The target is a GyrI-like domain-containing protein from Pseudomonadota.

Target sequence: MPMSAIERKVLEKEQPILFIRRRLSFADLQRTMGECFGALYGHGQAAGLAIAGLPVARFVSTGPGLWTVDFVMPLAASAESNGEMQMGVLPSGPVAFAVHHGAYDSLSETNAAIEGWIETNGFAVGGPPWESYVTSPGETPDPADWRTEVFWPLKS

Starting minibinder: MSEAEKKELVAYVLKASEEEAEEFMEELKENGIKLFFSFFGPPGVTIDNPEKEKIFLEILEKYRKRQ

Co-folded model of the target and the binder:
């Protein structure tokens, strides 16, 4: 199974984050991610921030031509914005949720399955979805053991 | 064409100019063909019948040739 069962769940608390928002072409997305995550985690280390996890990506909009994407560093507590790095949250409330198993070549299919599930079950998308990369490739060398948590906010 | 080849060609067209990618996505949408995205992996497409597959491949070839 390339993914867990899809479930509706309620996130009880907002997740503090620091993030960089970029408006990018599809071509530039792949080129930019290392720079943005590097800058975020480098700043978090240098400033002694309470880093709460591995990277998150949030798709704010995926319109034709240009995408608005957040490169996200989770924090244990709020921190000050710093230049292009903005303080914010991942929202609380109801989400459609699944865990993608394995390498990223079928991750778009997991997102498609969740979106279809939302429609089939009579829910509506309530905000930008995000992906939480809960395994480190360095610590988890076999891609078959990689796990990505995928969250789609639902309208209340 | 295999699913992997479809994904590769979609990614190739989307990596063209912003304007080309926009036109491609709009033409797919006009024909009821939806792309699905993830942050790291290639975009995917869901085709639910042979007639849509023919249209998809025609659109894909049209934009591939522009490159």
């Amino acid at each position: 199974m390339p993914m867990s069962a899809i479930e509706r769940k309620v996130l009880e608390k907002e997740q503090p984050i620091l993030f960089i928002r970029r408006r990018l072409s599809f071509a530039d997305l792949q080129r930019t991610m290392g720079e943005c995550f590097g800058a975020l985690y480098g700043h978090g280390q240098a400033a002694g921030l309470a880093i709460a996890g591995l990277p998150v990506a949030r798709f704010v909009s995926t319109g034709p031509g240009l995408w608005t994407v957040d490169f996200v560093m989770p924090l244990a507590a709020s921190a000050e914005s710093n230049g292009e790095m903005q303080m914010g949250v991942l929202p609380s409330g109801p989400v459609a949720f699944a865990v993608h198993h394995g390498a990223y070549d079928s991750l778009s299919e997991t997102n498609a399955a969740i979106e279809g599930w939302i429609e089939t079950n009579g829910f509506a998308v309530g905000g930008p979805p995000w992906e939480s990369y809960v395994t480190s490739p360095g610590e988890t060398p076999d891609p078959a053991d990689w796990r990505t948590e995928v969250f789609w906010p639902l309208k209340s | 064409m295999s699913e992997a080849e479809k994904k590769e060609l979609v990614a190739y067209v989307l990596k063209a100019s912003e304007e080309e990618a926009e036109e491609f996505m709009e033409e797919l949408k006009e024909n009821g063909i939806k792309l699905f995205f993830s942050f790291f992996g290639p975009p995917g497409v869901t085709i639910d019948n042979p007639e849509k597959e023919k249209i998809f491949l025609e659109i894909l070839e049209k934009y591939r040739k522009r490159q």

Nothing here is measured: every structure and every effect on binding is a model's prediction.

In the binder, helical Ala11 grazes target Phe26, and helical Glu22 rests on target Pro64. Loop residue Phe39 fills a target pocket lined by Leu29, Met33, Phe37, Ala57, Phe59, Val69, Phe71 and Tyr133. Do A11I, E22A and F39L together impair binding?

Prediction: Yes, binding is impaired. No reliable pose emerges, and no single mutation can be blamed. The starting design stays.

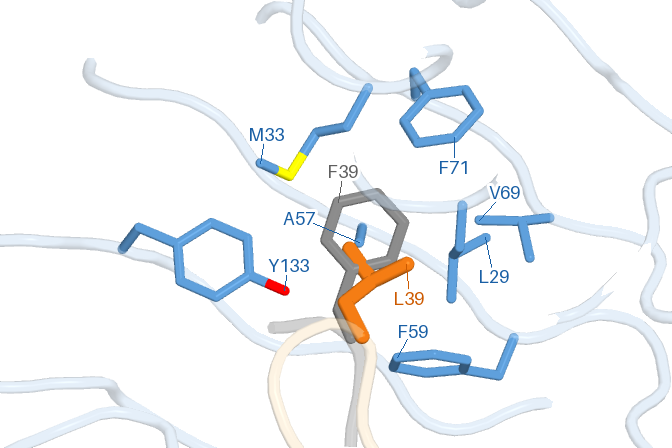
F39L near target Met33, Phe59 and Tyr133, with the old side chain gray, the new one orange and target residues blue. Here and below, any dashes link polar atoms that lie close in one sampled model; the text counts only contacts that most of the models share.

Binder Glu22, in helix 2, touches target Pro64. Is the E22L variant a stronger binder than the best design so far, or a weaker one?

Prediction: A weaker one. Leucine still lies against Pro64, so the contacts do not explain the loss.

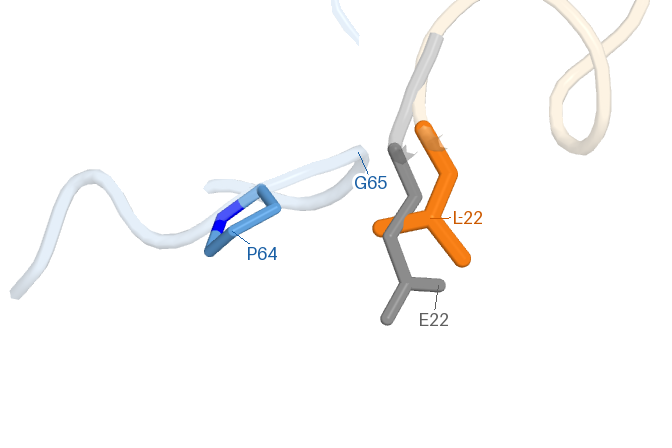
E22L beside target Pro64 and Gly65.

Binder Phe37, in the loop, packs against target Trp67, and its backbone hydrogen-bonds to target Asn111. What is the net effect of F37Y?

Prediction: A large loss in binding, with no dependable pose. The site may lack room or a partner for the added hydroxyl.

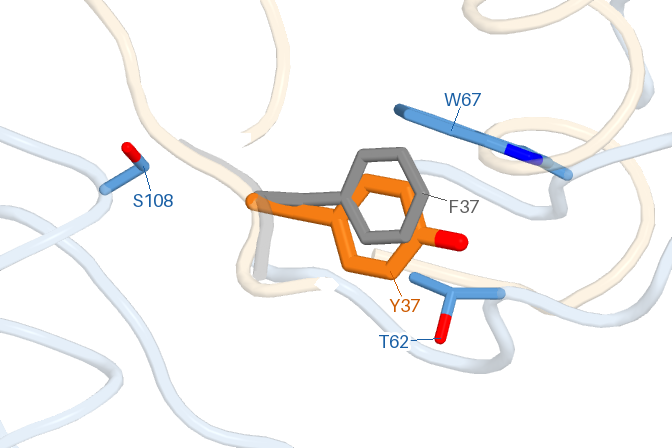
F37Y, overlaid on the earlier pose, near target Thr62, Trp67 and Ser108.

Binder Glu18, in helix 2, brushes target Leu66. In the binder's loop, Phe37 meets target Trp67, and Phe40 meets target Met33, Tyr104 and Tyr133. What do E18K, F37Q and F40N do to the interaction?

Prediction: They loosen it greatly, leaving the pose uncertain. Trading two rings for polar amides probably removes hydrophobic packing, though the mutations' effects cannot be separated.

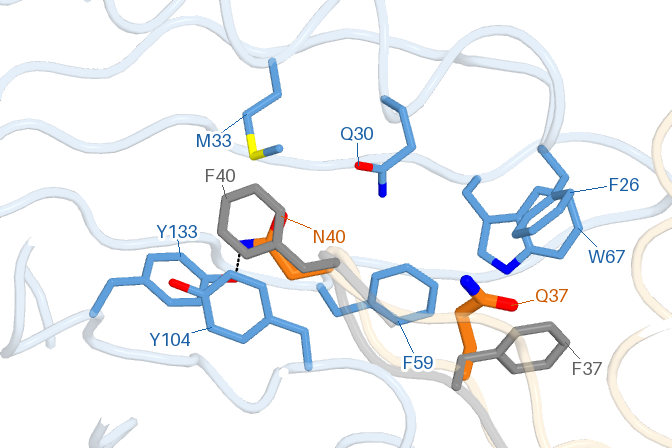
F40N and F37Q among target Met33, Trp67, Tyr104 and Tyr133.

E22K reverses the charge of the binder glutamate resting on target Pro64. Does this variant bind worse than the best design so far?

Prediction: Yes, it binds worse. The model cannot place it reliably, and no contact accounts for the drop.

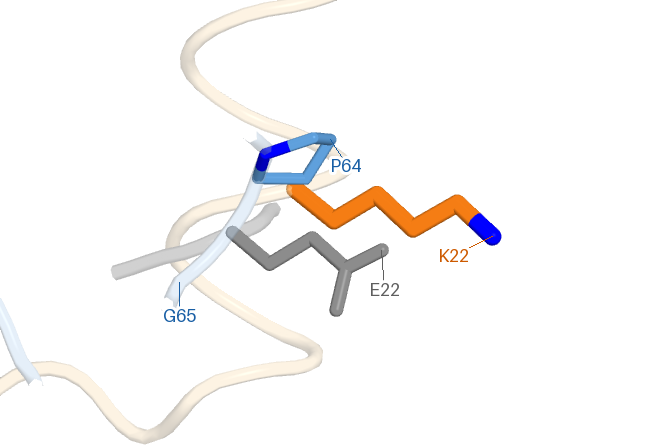
E22K beside target Pro64 and Gly65.

Binder Ala11 sits in helix 1, just reaching target Phe26. Which direction does affinity move with A11P?

Prediction: Sharply downward, with no trustworthy pose. Proline lacks the backbone NH that a helix relies on, so it probably distorts helix 1.

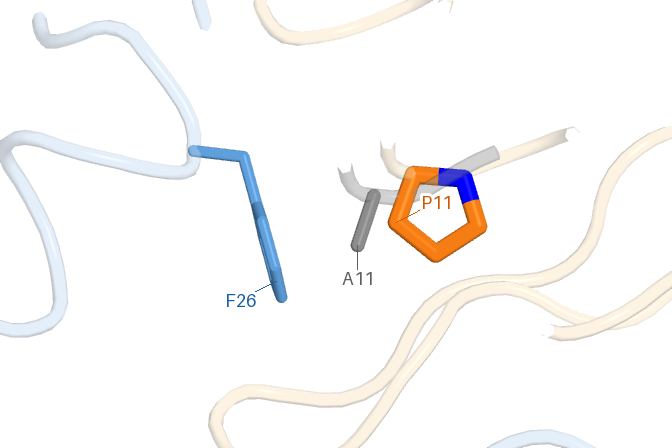
A11P beside target Phe26.

Binder Glu22 lies against the target loop at Pro64. Does E22W impair binding?

Prediction: Yes, severely, and the pose is unresolved. A broad, rigid indole may fit poorly against this loop.

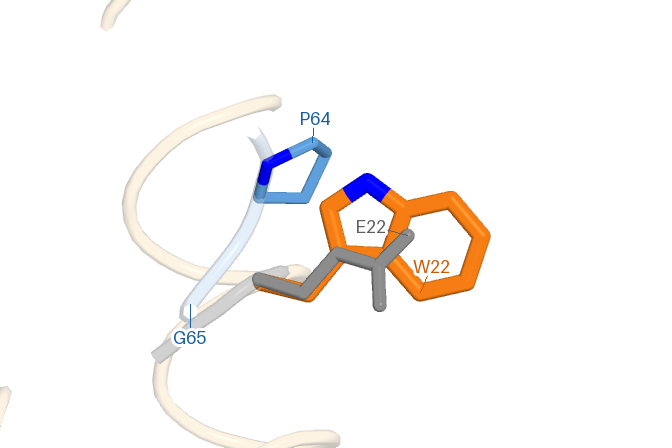
E22W beside target Pro64 and Gly65.

Binder Phe40 packs among target Met33, Tyr104 and Tyr133. Is the F40Y variant stronger or weaker than the best design so far?

Prediction: Much weaker, without a convincing pose. The ring is retained, which suggests that the hydroxyl is crowded or costly to bury.

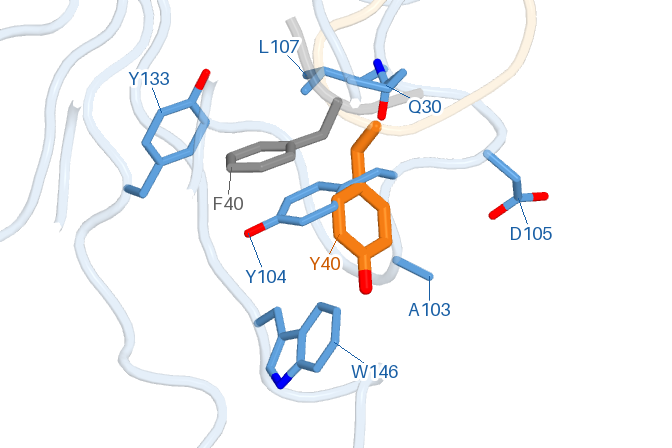
F40Y, overlaid on the earlier pose, near target Gln30, Tyr104, Tyr133 and Trp146.

Binder Lys15, in helix 1, lies across target Phe26 and Ala27. What is the net effect of K15G?

Prediction: A large loss in binding, with no settled pose. Glycine removes the side chain and, perhaps more importantly, favors helix formation poorly.

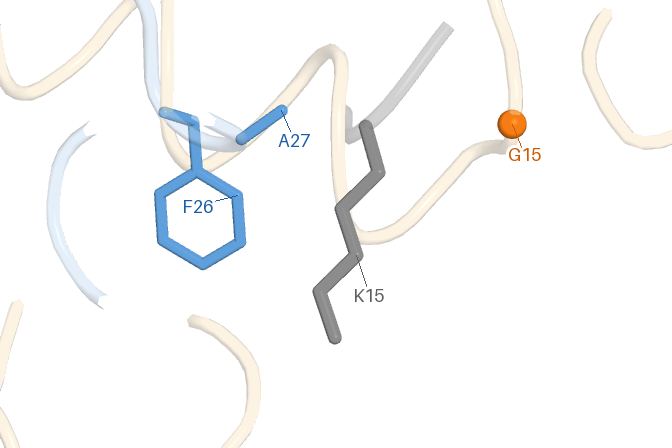
K15G, overlaid on the earlier pose, beside target Phe26 and Ala27.

Binder Glu22 touches target Pro64, and binder Lys34, in the loop, forms a salt bridge with target Glu115. Binder Phe39 fills the pocket, its backbone hydrogen-bonded to target Glu131. What do E22K, K34V and F39P do to the interaction?

Prediction: They loosen it greatly, and no clear pose remains. Valine cannot form the salt bridge and proline constrains the backbone, but each mutation's share is unknown.

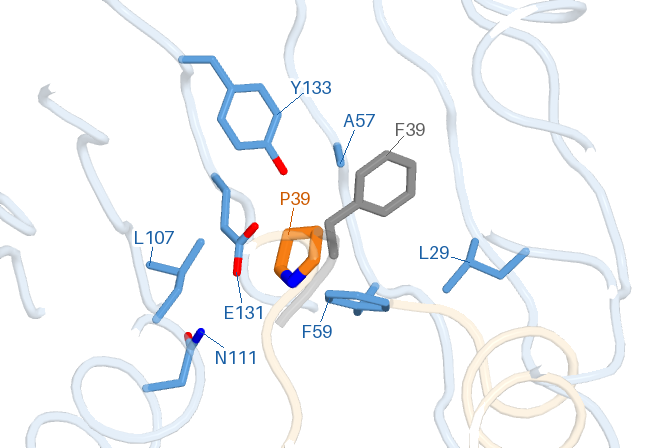
F39P, overlaid on the earlier pose, near target Phe59, Glu131 and Tyr133.

Binder Pro42, in the loop, rests on target Asp105 and makes a backbone hydrogen bond to target Ser108. Is the design a worse binder after P42R?

Prediction: Yes, far worse, with an uncertain pose. Although arginine could pair with aspartate, proline's rigidity probably matters more in shaping this loop.

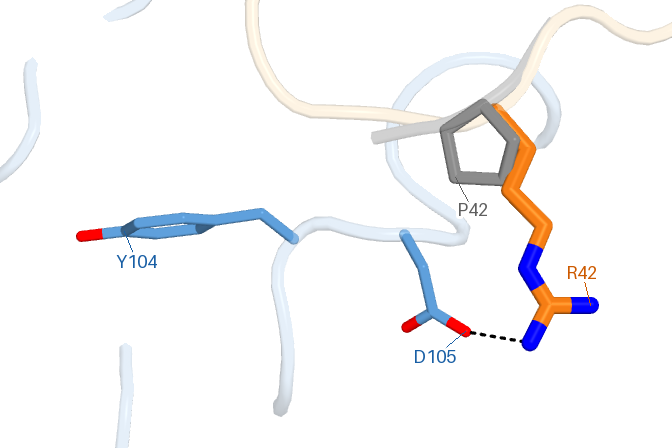
P42R beside target Tyr104 and Asp105.

Binder Phe39 occupies the hydrophobic pocket that includes target Met33, Phe59 and Phe71. Which direction does affinity move with F39L alone?

Prediction: Upward, and F39L is carried forward. Leucine gives up target Phe59 and Val69 but keeps the other pocket contacts and the backbone bond to Glu131. Binder Met25, Phe36 and Phe37 gain contacts with target Trp67, Glu115 and Thr62, respectively, while binder Ser38 loses target Ser108. A smaller anchor may let its neighbors settle better. The first variant's loss therefore probably involves A11I, E22A or the combination.

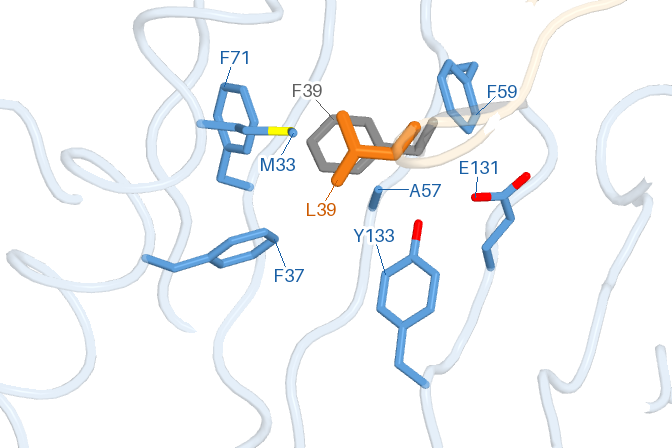
F39L among target Met33, Phe37, Ala57, Phe59, Phe71, Glu131 and Tyr133.

Binder Phe37 now packs against target Thr62 and Trp67, with its backbone bonded to target Asn111. Does F37A impair binding?

Prediction: Yes, severely. Alanine touches target Phe59 and Trp67 but loses Thr62 and the Asn111 bond. Other contacts shift, with binder Met25 moving from target Pro64 to Gly65. A methyl group probably cannot fill the space the ring occupies.

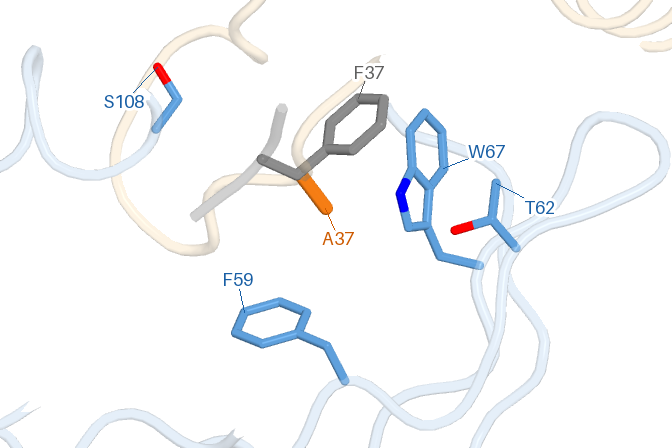
F37A near target Phe59, Thr62, Trp67 and Ser108.

Binder Gly41, in the loop, only skims target Tyr104. Is the G41A variant stronger or weaker than the best design so far?

Prediction: Much weaker, with no reliable pose. The loop may need a backbone shape that favors glycine, or lack room for a methyl group.

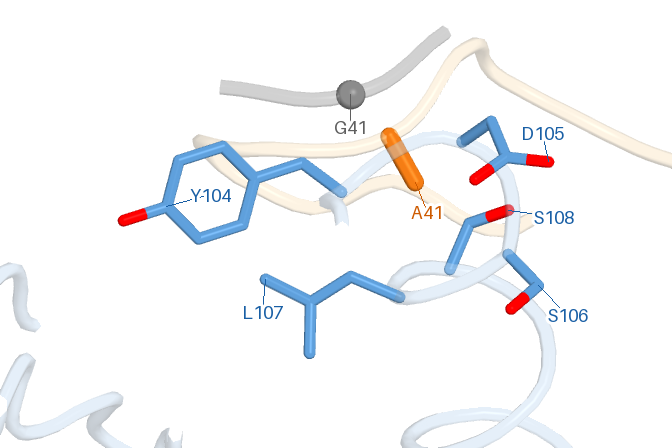
G41A, overlaid on the earlier pose, beside target Tyr104 through Ser108.

Binder Leu39 sits in the pocket, its backbone hydrogen-bonded to target Glu131. What is the net effect of L39P?

Prediction: A large loss in binding, and the pose is in doubt. Proline cannot donate a backbone hydrogen bond and likely reaches less deeply than leucine or phenylalanine.

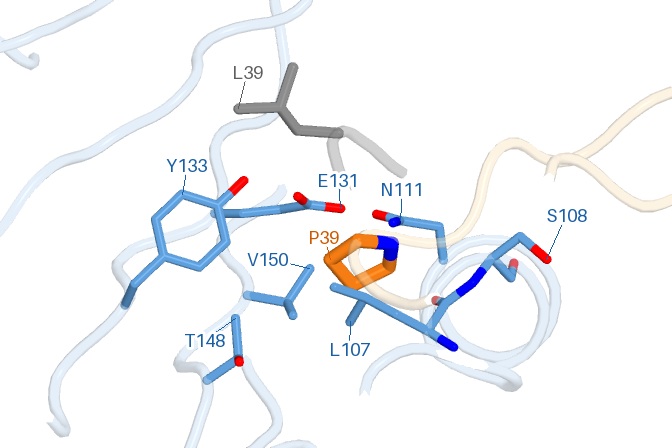
L39P, overlaid on the earlier pose, near target Asn111, Glu131 and Tyr133.

Binder Ala11 grazes target Phe26, binder Lys15 covers target Phe26 and Ala27, and binder Phe37 meets target Thr62 and Trp67. What do A11V, K15Y and F37Y do to the interaction?

Prediction: They loosen it greatly, leaving no dependable pose. F37Y alone is very damaging in the starting design and could suffice here, so little is learned about the other two.

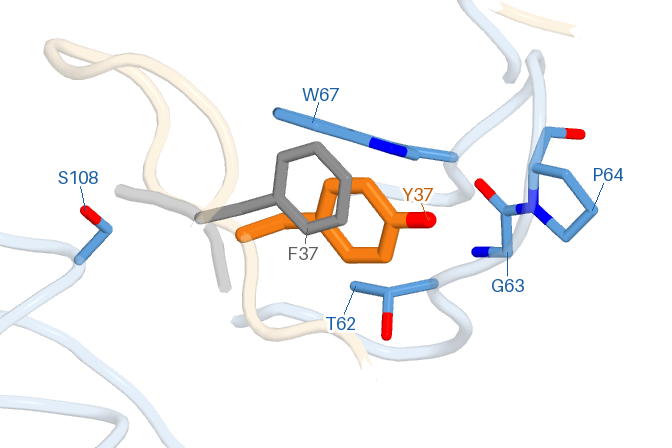
F37Y near target Thr62, Pro64 and Trp67.

Binder Lys34 forms a salt bridge with target Glu115. Is the design a worse binder after K34R?

Prediction: Yes, far worse, and the model cannot settle on a pose. The charge is preserved, so arginine's bulk or geometry may be responsible, though the contacts do not show why.

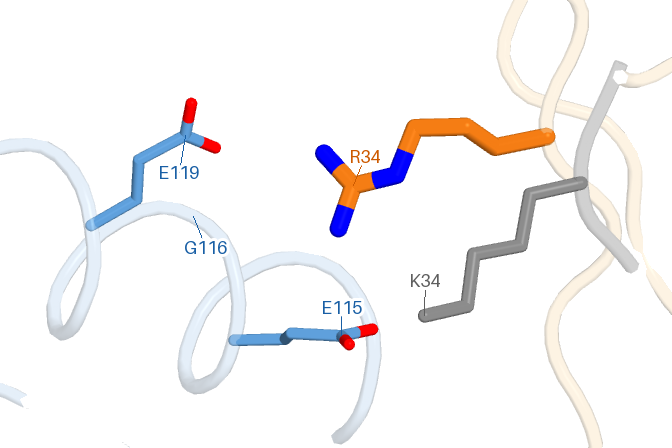
K34R near target Glu115, Gly116 and Glu119.

In the best design so far, binder Glu22 touches target Pro64 and Gly65. Which direction does affinity move with E22R?

Prediction: Upward, and E22R joins F39L. Arginine keeps both contacts, and binder Glu18 gains one with target Gly65. This does not explain why arginine helps where lysine, leucine and tryptophan hurt. Those variants also lack F39L, so the comparison is imperfect.

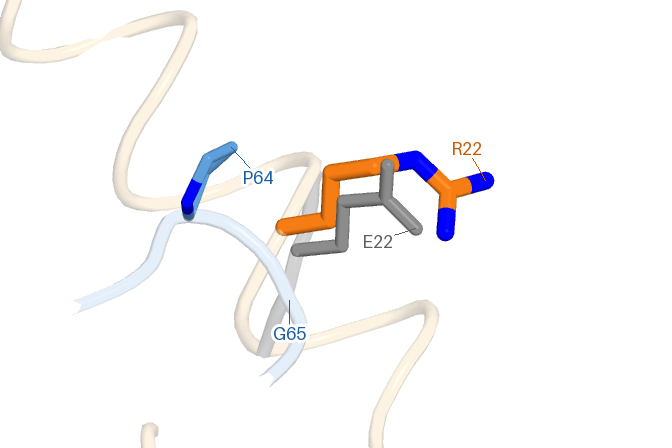
E22R beside target Pro64 and Gly65.

Binder Lys15 covers target Phe26 and Ala27, and binder Met25, in helix 2, packs against target Gly63, Pro64 and Trp67. Binder Gly44, in the loop, makes a backbone hydrogen bond to target Ser108. Do K15A, M25Q and G44S together impair binding?

Prediction: No, they improve it, and all three are kept. Gln25 still packs against Pro64 and Trp67 and adds hydrogen bonds to the backbone of target Thr62 and Gly65. Ser44 keeps the backbone bond to Ser108 and adds one through its side chain. Ala15 makes only faint contact but, unlike glycine, should support the helix. Binder Ser38 regains target Ser108, while binder Arg22 loses Gly65 and binder Phe36 loses Ser108. The new hydrogen bonds plausibly help, but no mutation can be credited individually.

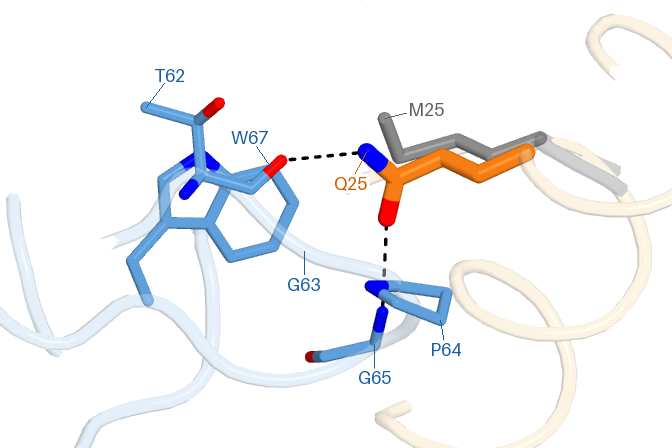
M25Q near target Thr62, Gly63, Pro64, Gly65 and Trp67.

This variant is the best overall, carrying K15A, E22R, M25Q, F39L and G44S. It has a confidently modelled interface and is predicted to bind far better than the starting design.

Final sequence: MSEAEKKELVAYVLAASEEEAREFQEELKENGIKLFFSLFGPPSVTIDNPEKEKIFLEILEKYRKRQ

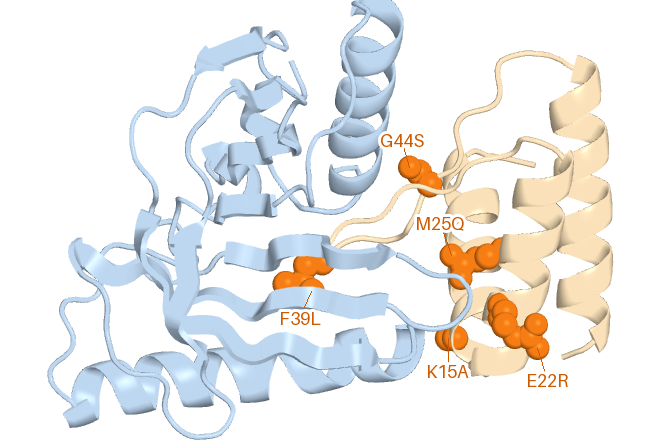
The final complex, with the target pale blue, the binder pale orange and side chains that differ from the start as orange spheres.

For this target, the predictions favor a binder loop that presents closely fitted hydrophobic side chains. Position 39 does best with leucine in the pocket around target Met33, Phe71 and Tyr133, its backbone bonded to Glu131. Phenylalanine suits position 37, against target Trp67, and position 40, against target Met33, Tyr104 and Tyr133. Binder Gly41 and Pro42 appear to maintain the loop's shape.

Around that core, the predictions favor polar side chains: binder Lys34 paired with target Glu115, and Arg22 against target Pro64. Binder Gln25 and Ser44, tested only together and with Ala15, offer hydrogen bonds to the target's backbone and Ser108, respectively. Binder Lys7 keeps its salt bridge to target Glu109 and Leu14 its packing on target Phe26, though neither is varied.

The predictions argue against proline at binder position 11 or 39, glycine at 15, alanine at 37, and leucine, lysine or tryptophan at 22. Even the conservative-looking F37Y, F40Y, G41A and K34R bring large predicted losses, so exact fit seems to matter in this loop as much as chemical similarity.